Q: An arginine on the target, cobalt-precorrin 5A hydrolase from Nocardiaceae, sits among tyrosines and glutamates from the light chain of an antibody Fv. How do mutations across this interface fare? Numbering is sequential along each chain.

Target: MRKAPGVGKVPEGIWVGVGIRPEASADEIEAALGILDGTDEVLGIATLDRRVDHPALVEVARRRSVPIRGFAATDLAAVAVPTPSERVRDAVGSPAVAEAAAILAAGGGPLVVPKRSYRSVTVAAARKVS

Starting Fv: VH: QVQLVQSGAEVKKTGSSVKVSCKASGYTFTLLVFHWVRQAPGQALEWMGHFNVMSGEAKYNDKFKGRVTLTVDRSMSTAYMELSSLRSEDTAMYYCKTNVDYDEYWGQGTMVTVSS VL: DIVMTQSPDSLAVSLGERATINCKSSQSLTESNSKIAELTWYQQKPGQPPKLLIYWASKRASGVPDRFSGSGSGTDFTLTISSLQAEDVAVYYCQNSYELPYTFGQGTKVEIK

Predicted complex (target, then binder):
């Protein structure tokens, strides 16, 4: 549902799921997010509970003026994802965190950007559903 | 720089509620995540929950079984912790804290004494 | 919940001597692909809130003297004060920063012998 001629439709927003190692920098997170340039409006960043006040992630969220939502490892593990990986608790850079968190924050909406990894960071995006 | 100033000591009866405030200054309030930690006299620290101001999301230690409610008032740059159905074992020092740029900032603590 | 167990419960050390505090978690605080554990150490002096000493098991917080060091991974962690000073008299807590709820150890009281 995009670019209908003659209709001023506001695009649906996306939630960006982010998995990071403890040492991730704000610049690394921004670099990983660069694959989303030119996509729909980013509504927020979704991640694992222990990352919601991680300084690098908070800085990226500040720069982009979006909220951060956190999810328990058990809730993330229960989400079916198209690119399964190791258990979320055991993953470094957290590929399963990124896709699962995006889907949960988006209300179960479809992945529109499958997981992509860059150094200590993994990102994915899901489209919000009502 | 970042400062957290808590409300004063409280004496409460069992079965009542207490609401502790934590006023933040020296940083953008909406970027803060507030953690609440308590410590009974002579005992270990106990994490109660945290509140993310920008998202409005709270997460709780299940030990408290829904007796804890965390909120904020953005207009007053203040975070709140309310503990209901107070028991004598809730007598403790209650702290708020937040993290900024790998530093931690703690409130001075609020002593809550619960008696019958 | 992750249980954090410290040893000893109390420790008396002469000025200038080494103090060693151990902390054991009931589950690993280290992701399988990472060398960094989500383990935090706090110092608390009487009448004061806790003060952050060490995060990620071994990283000193801003302003923390070099005599404080943290080590360990997985489930076993150590805080070392290489040369105890009078101002180091306090209770020390480890904390699980890996998974909610962020549980603390019972504390280790350090005193001058």
């Amino acid at each position: 549902m995009r670019k209908a001629p003659g209709v001023g439709k506001v695009p649906e927003g996306i939630w960006v799921g982010v998995g990071i190692r403890p040492e991730a920098s704000a610049d690394e997170i921004e670099a990983a997010l660069g694959i989303l340039d030119g996509t729909d409006e980013v509504l927020g960043i979704a991640t694992l509970d222990r990352r919601v006040d991680h300084p690098a992630l908070v800085e990226v969220a500040r720069r982009r003026s979006v909220p951060i939502r956190g999810f328990a490892a058990t809730d993330l593990a229960a989400v079916a994802v198209p690119t399964p990986s190791e258990r979320v608790r055991d993953a470094v850079g957290s590929p399963a965190v990124a896709e699962a968190a995006a889907i949960l924050a988006a209300g179960g909406g479809p992945l529109v950007v499958p997981k992509r990894s860059y150094r200590s960071v993994t990102v994915a995006a899901a489209r919000k559903v009502s | 720089q970042v400062q957290l100033v808590q409300s004063g000591a409280e004496v409460k009866k069992t079965g009542s509620s207490v609401k502790v405030s934590c006023k933040a200054s020296g940083y953008t309030f909406t970027l803060l995540v507030f953690h609440w930690v308590r410590q009974a006299p002579g005992q270990a620290l106990e994490w109660m929950g945290h509140f993310n101001v920008m998202s409005g999301e709270a997460k709780y230690n299940d030990k408290f079984k829904g007796r804890v409610t965390l909120t904020v008032d953005r207009s007053m740059s203040t975070a709140y912790m309310e503990l209901s159905s107070l028991r004598s074992e809730d007598t403790a020092m209650y702290y708020c804290k937040t993290n900024v740029d790998y530093d931690e900032y703690w409130g001075q603590g609020t002593m809550v004494t619960v008696s019958s | 919940d992750i249980v954090m167990t410290q040893s000893p419960d109390s420790l008396a050390v002469s000025l200038g001597e080494r103090a060693t505090i151990n902390c054991k978690s009931s589950q690993s605080l280290t992701e399988s692909n990472s060398k960094i554990a989500e383990l935090t150490w706090y110092q608390q002096k009487p009448g004061q809130p806790p003060k952050l000493l060490i995060y990620w098991a071994s990283k000193r917080a801003s302003g923390v003297p070099d005599r404080f060091s943290g080590s360990g991974s997985g489930t076993d962690f150590t805080l070392t004060i290489s040369s105890l000073q009078a101002e180091d008299v306090a209770v020390y807590y480890c904390q699980n920063s890996y998974e909610l709820p962020y549980t603390f150890g019972q504390g280790t009281k350090v005193e001058i012998k």

A: That arginine is target R50. All structures and binding effects here are computed, not measured. Each variant is compared with the baseline, the best design so far.

Q: What does light S34G do?

A: Light S34, in CDR-L1, only grazes target P22. The mutation is predicted to stabilize the complex and enters the baseline. The glycine brushes target R21, and light E38 stops packing against target R50. Glycine may let the loop settle more comfortably, though the contacts show no clear gain.

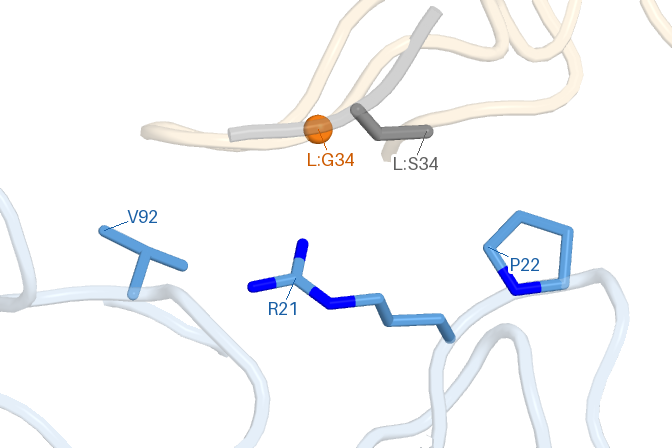
Light S34G near target R21, P22 and V92, with the old side chain gray, the new one orange and target residues blue. The close-ups each come from a single predicted structure, whose polar contacts are dashed; some don't hold up in repeat predictions, and the text doesn't count them.

Q: And light W56Y, in CDR-L2?

A: The tryptophan lies against target P22 and E23. Predicted stability is about the same, so the baseline stays. Tyrosine keeps only P22, while light E38 shifts its packing from target P22 to R50. The smaller ring seems to suffice.

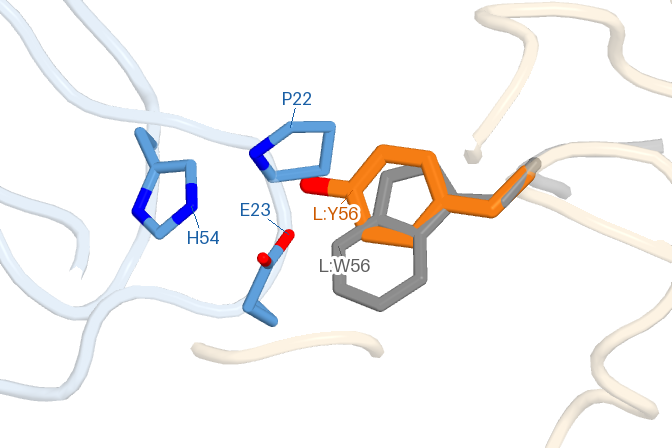
Light W56Y beside target P22, E23 and H54.

Q: What about heavy Y102T?

A: This CDR-H3 tyrosine rests on target P55. Threonine is predicted to destabilize the complex greatly, and no reliable binding arrangement emerges. Aromatic rings stack well on proline, and threonine probably cannot supply that surface.

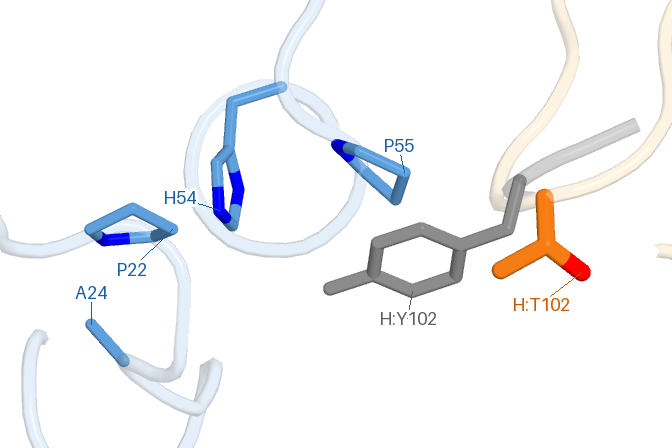
Heavy Y102T overlaid on the baseline pose, with target P22, A24, H54 and P55.

Q: How does heavy N52V fare?

A: The asparagine, in CDR-H2, hydrogen-bonds to the backbone of target I68. Valine is predicted to stabilize the complex and is carried forward. It packs against target V52, while heavy S55 takes over the bond to I68 and heavy M54 gains contact with target V66. The likely benefit is added hydrophobic packing with the backbone still paired.

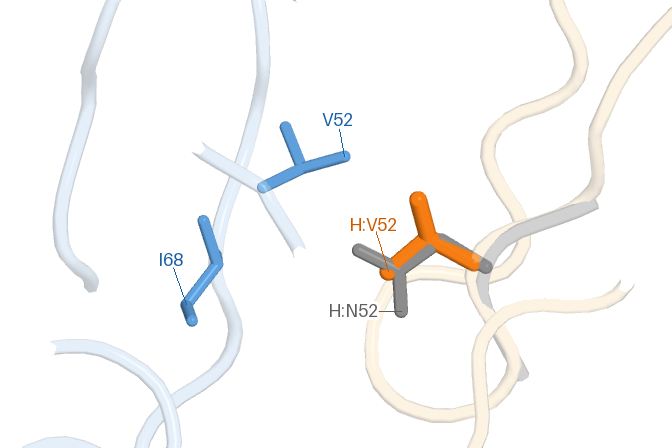
Heavy N52V with target V52 and I68.

Q: And heavy G56D, in the same loop?

A: The glycine has no lasting contact with the target. The prediction is a more stable complex, so this mutation joins the baseline. Aspartate makes no steady contact either. Elsewhere, heavy K59 packs against target D49, light L100 against target R50, and the light T30 backbone bonds to target R89, while heavy E57 loses its bond to the target G70 backbone. The effect seems indirect, perhaps through loop shape.

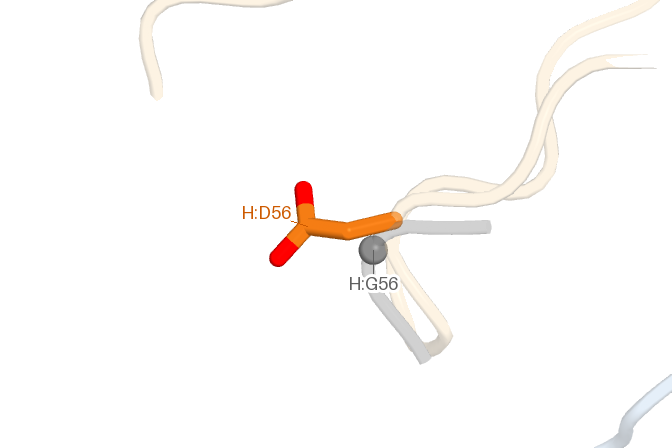
Heavy G56D, with no target residue close enough to be drawn.

Q: What happens with heavy V33L?

A: This CDR-H1 valine nestles against target V52 and D53. Leucine is predicted to destabilize the complex severely, leaving its placement uncertain. The longer side chain may crowd the spot.

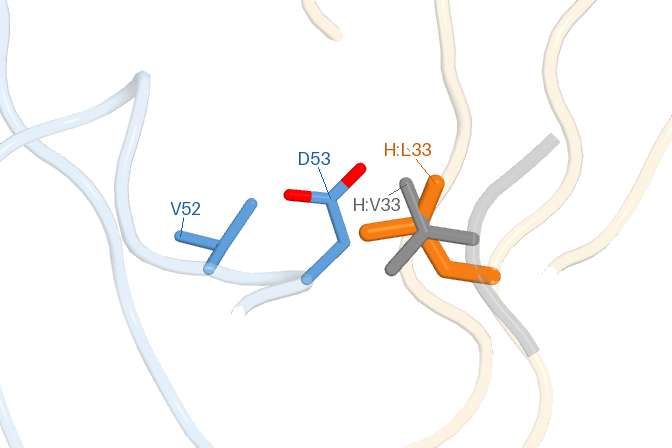
Heavy V33L with target V52 and D53.

Q: And heavy V33I?

A: It replaces the same valine against target V52 and D53, and a large destabilization is again predicted. Isoleucine keeps only D53. Heavy K59 loses its salt bridge to target D49, and the light N33 backbone its bond to target R21. Even with valine's branching preserved, an extra carbon appears to be too much.

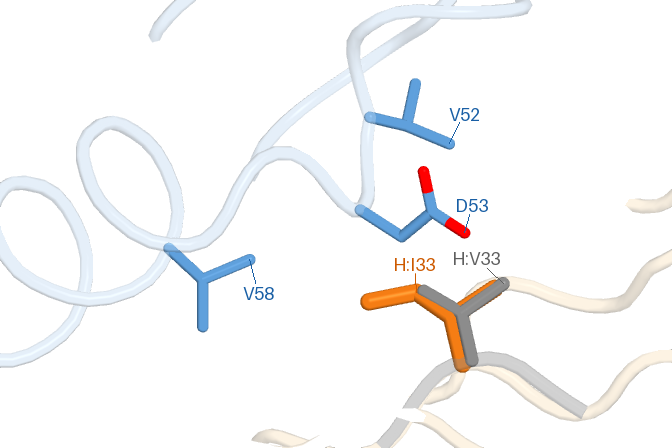
Heavy V33I among target V52, D53 and V58.

Q: What does heavy Y102V do?

A: The baseline still has tyrosine on target P55. With valine, the predicted complex is far less stable. Valine hardly reaches P55, light E31 loses its salt bridge to target R21 and a hydrogen bond to target S94, and light L100 leaves target R50. Taken with threonine, this suggests that a short branched residue cannot replace the ring, whether polar or not.

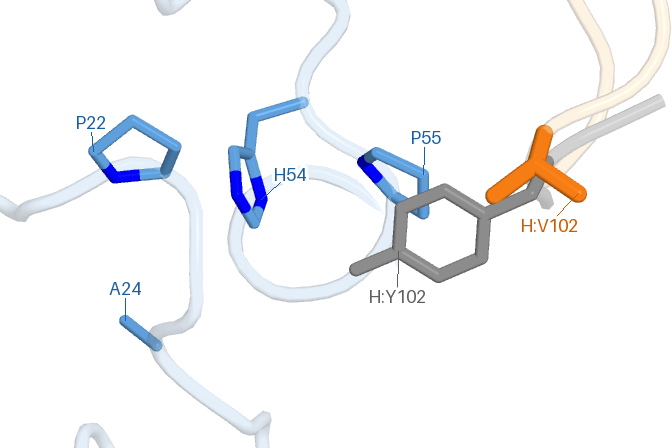
Heavy Y102V with target P22, A24, H54 and P55.

Q: What about light Y102F, in CDR-L3?

A: This tyrosine packs against target R50. Removing its hydroxyl is predicted to destabilize the complex sharply. Phenylalanine still lies on R50, but heavy K59 loses its packing and salt bridge with target D49, and light E31 its packing on target S94. The hydroxyl may help organize nearby polar groups, although it shows no direct bond to the target.

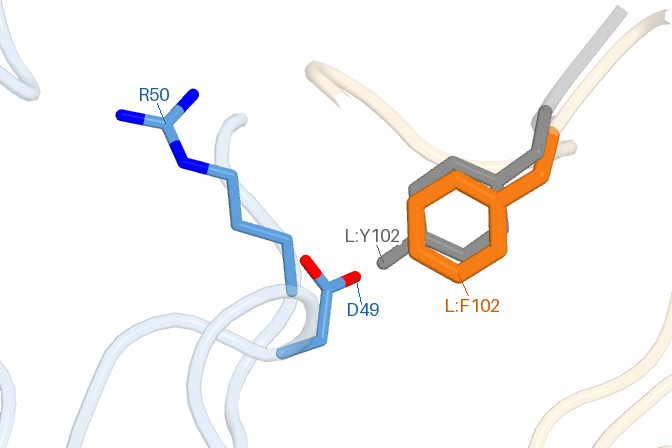
Light Y102F beside target D49 and R50.

Q: And light S28W?

A: The serine, in CDR-L1, just skims target R89. The mutation is predicted to leave stability essentially unchanged and is not kept. Tryptophan finds no steady partner, and light E31 loses its salt bridge to target R50. The added bulk probably sits outside the interface.

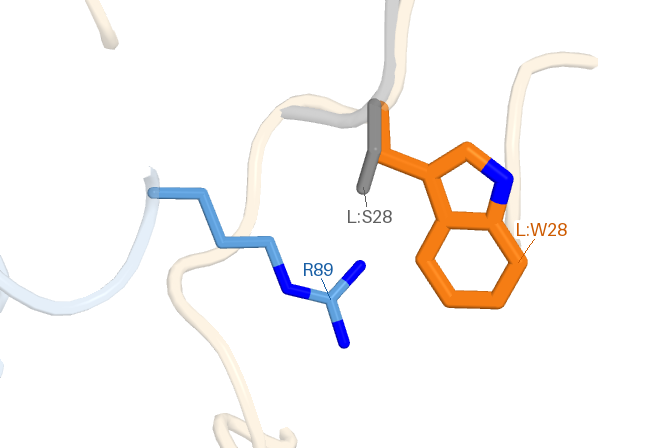
Light S28W near target R89.

Q: How does heavy D101V fare?

A: This CDR-H3 aspartate has only glancing contact with target P55. Strong destabilization is predicted. Valine touches P55 just as lightly, and light L100 stops packing against target R50. The contacts explain little, but the aspartate may shape the loop that presents heavy Y102.

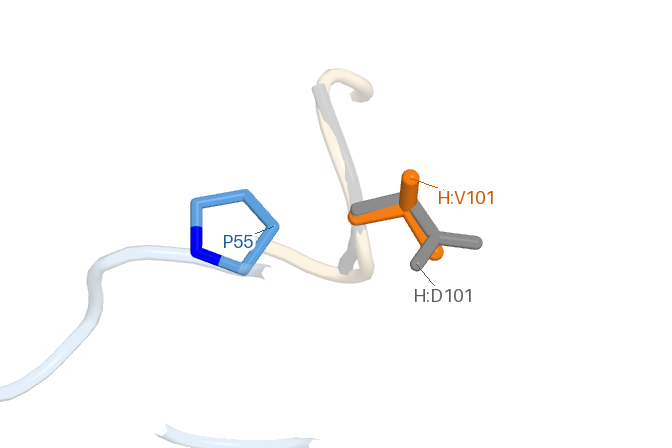
Heavy D101V near target P55.

Q: What does light E31T do?

A: The glutamate, in CDR-L1, forms salt bridges with target R21 and R50. It also packs against target S94 and hydrogen-bonds to its side chain and backbone. Threonine is predicted to destabilize the complex greatly, and no dependable pose results. It presumably lacks the charge and reach to link the arginines.

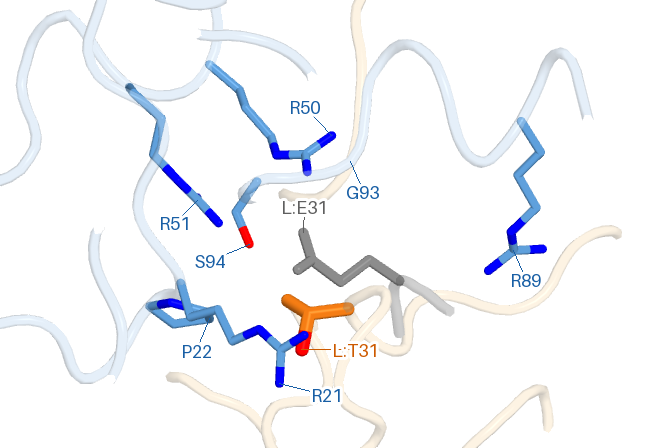
Light E31T overlaid on the baseline pose, with target residues including R21, R50 and S94.

Q: And light E31K?

A: It removes the same glutamate from target R21, R50 and S94. The complex is again predicted to be far less stable, with no trustworthy placement. Lysine has length but brings positive charge to a cluster of arginines, so both variants point to a need for negative charge.

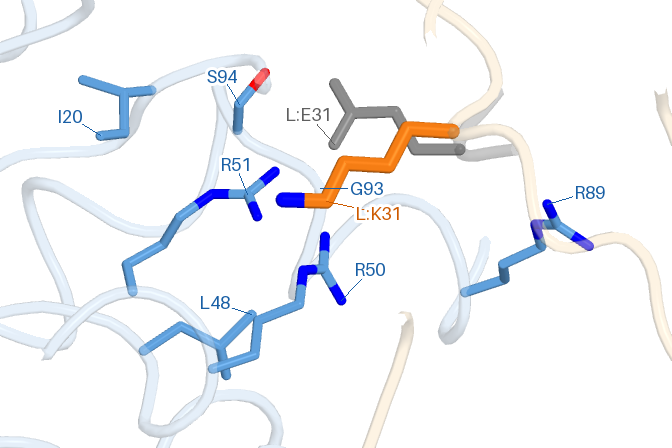
Light E31K overlaid on the baseline pose, with target residues including R50, R51, R89 and S94.

Q: What about heavy S55G?

A: This CDR-H2 serine hydrogen-bonds to the target I68 backbone. Glycine is predicted to destabilize the complex. It only brushes target P67 and I68. Heavy E57 regains its bond to target G70, and light E31 trades target R21 for R51, while heavy V33 and K59 lose packing on target V52 and D49, respectively. Losing the hydroxyl likely loosens the loop's hold on the target strand.

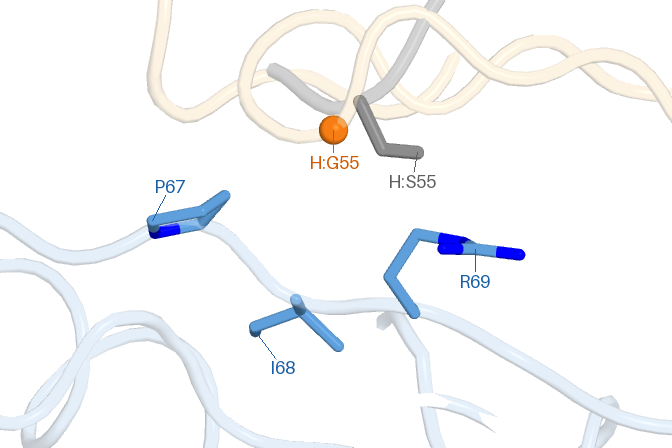
Heavy S55G alongside target P67, I68 and R69.

Q: Which design is best overall?

A: The one with light S34G + heavy N52V + heavy G56D. It is predicted to form a far more stable complex than the starting Fv, with a confidently modelled interface.

Final Fv: VH: QVQLVQSGAEVKKTGSSVKVSCKASGYTFTLLVFHWVRQAPGQALEWMGHFVVMSDEAKYNDKFKGRVTLTVDRSMSTAYMELSSLRSEDTAMYYCKTNVDYDEYWGQGTMVTVSS VL: DIVMTQSPDSLAVSLGERATINCKSSQSLTESNGKIAELTWYQQKPGQPPKLLIYWASKRASGVPDRFSGSGSGTDFTLTISSLQAEDVAVYYCQNSYELPYTFGQGTKVEIK

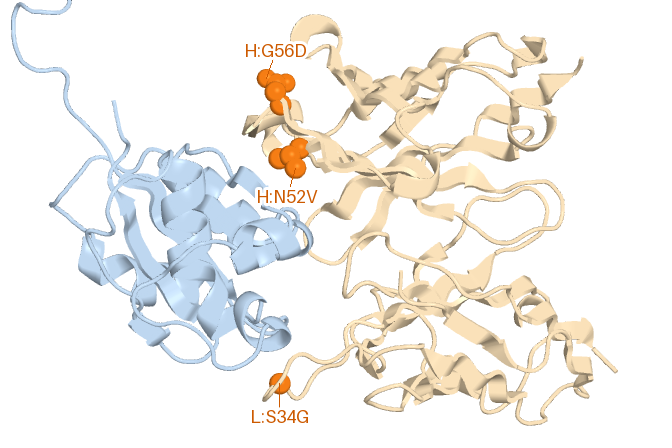
The final complex, with the target pale blue, the binder pale orange and side chains that differ from the start as orange spheres.

Q: What does this target want from a binder?

A: The predictions favor acidic residues facing target R21, R50 and R51, especially glutamate at light 31, supported by light E38. They favor tyrosine at light 102 against target R50 and at heavy 102 against target P55. Valines at heavy 33 and 52 suit target V52, and serine at heavy 55 suits the target I68 backbone. Heavy H35, E57 and K59 pair with target D53, R69 and D49, respectively, though they go untested by mutation.

Glycine at light 34 and aspartates at heavy 56 and 101 are favored despite little direct contact, while light 28 and 56 tolerate the aromatic swaps tried. The predictions argue against enlarging heavy V33, shrinking heavy Y102, removing the hydroxyl of light Y102 or heavy S55, and neutralizing or reversing the charge of light E31.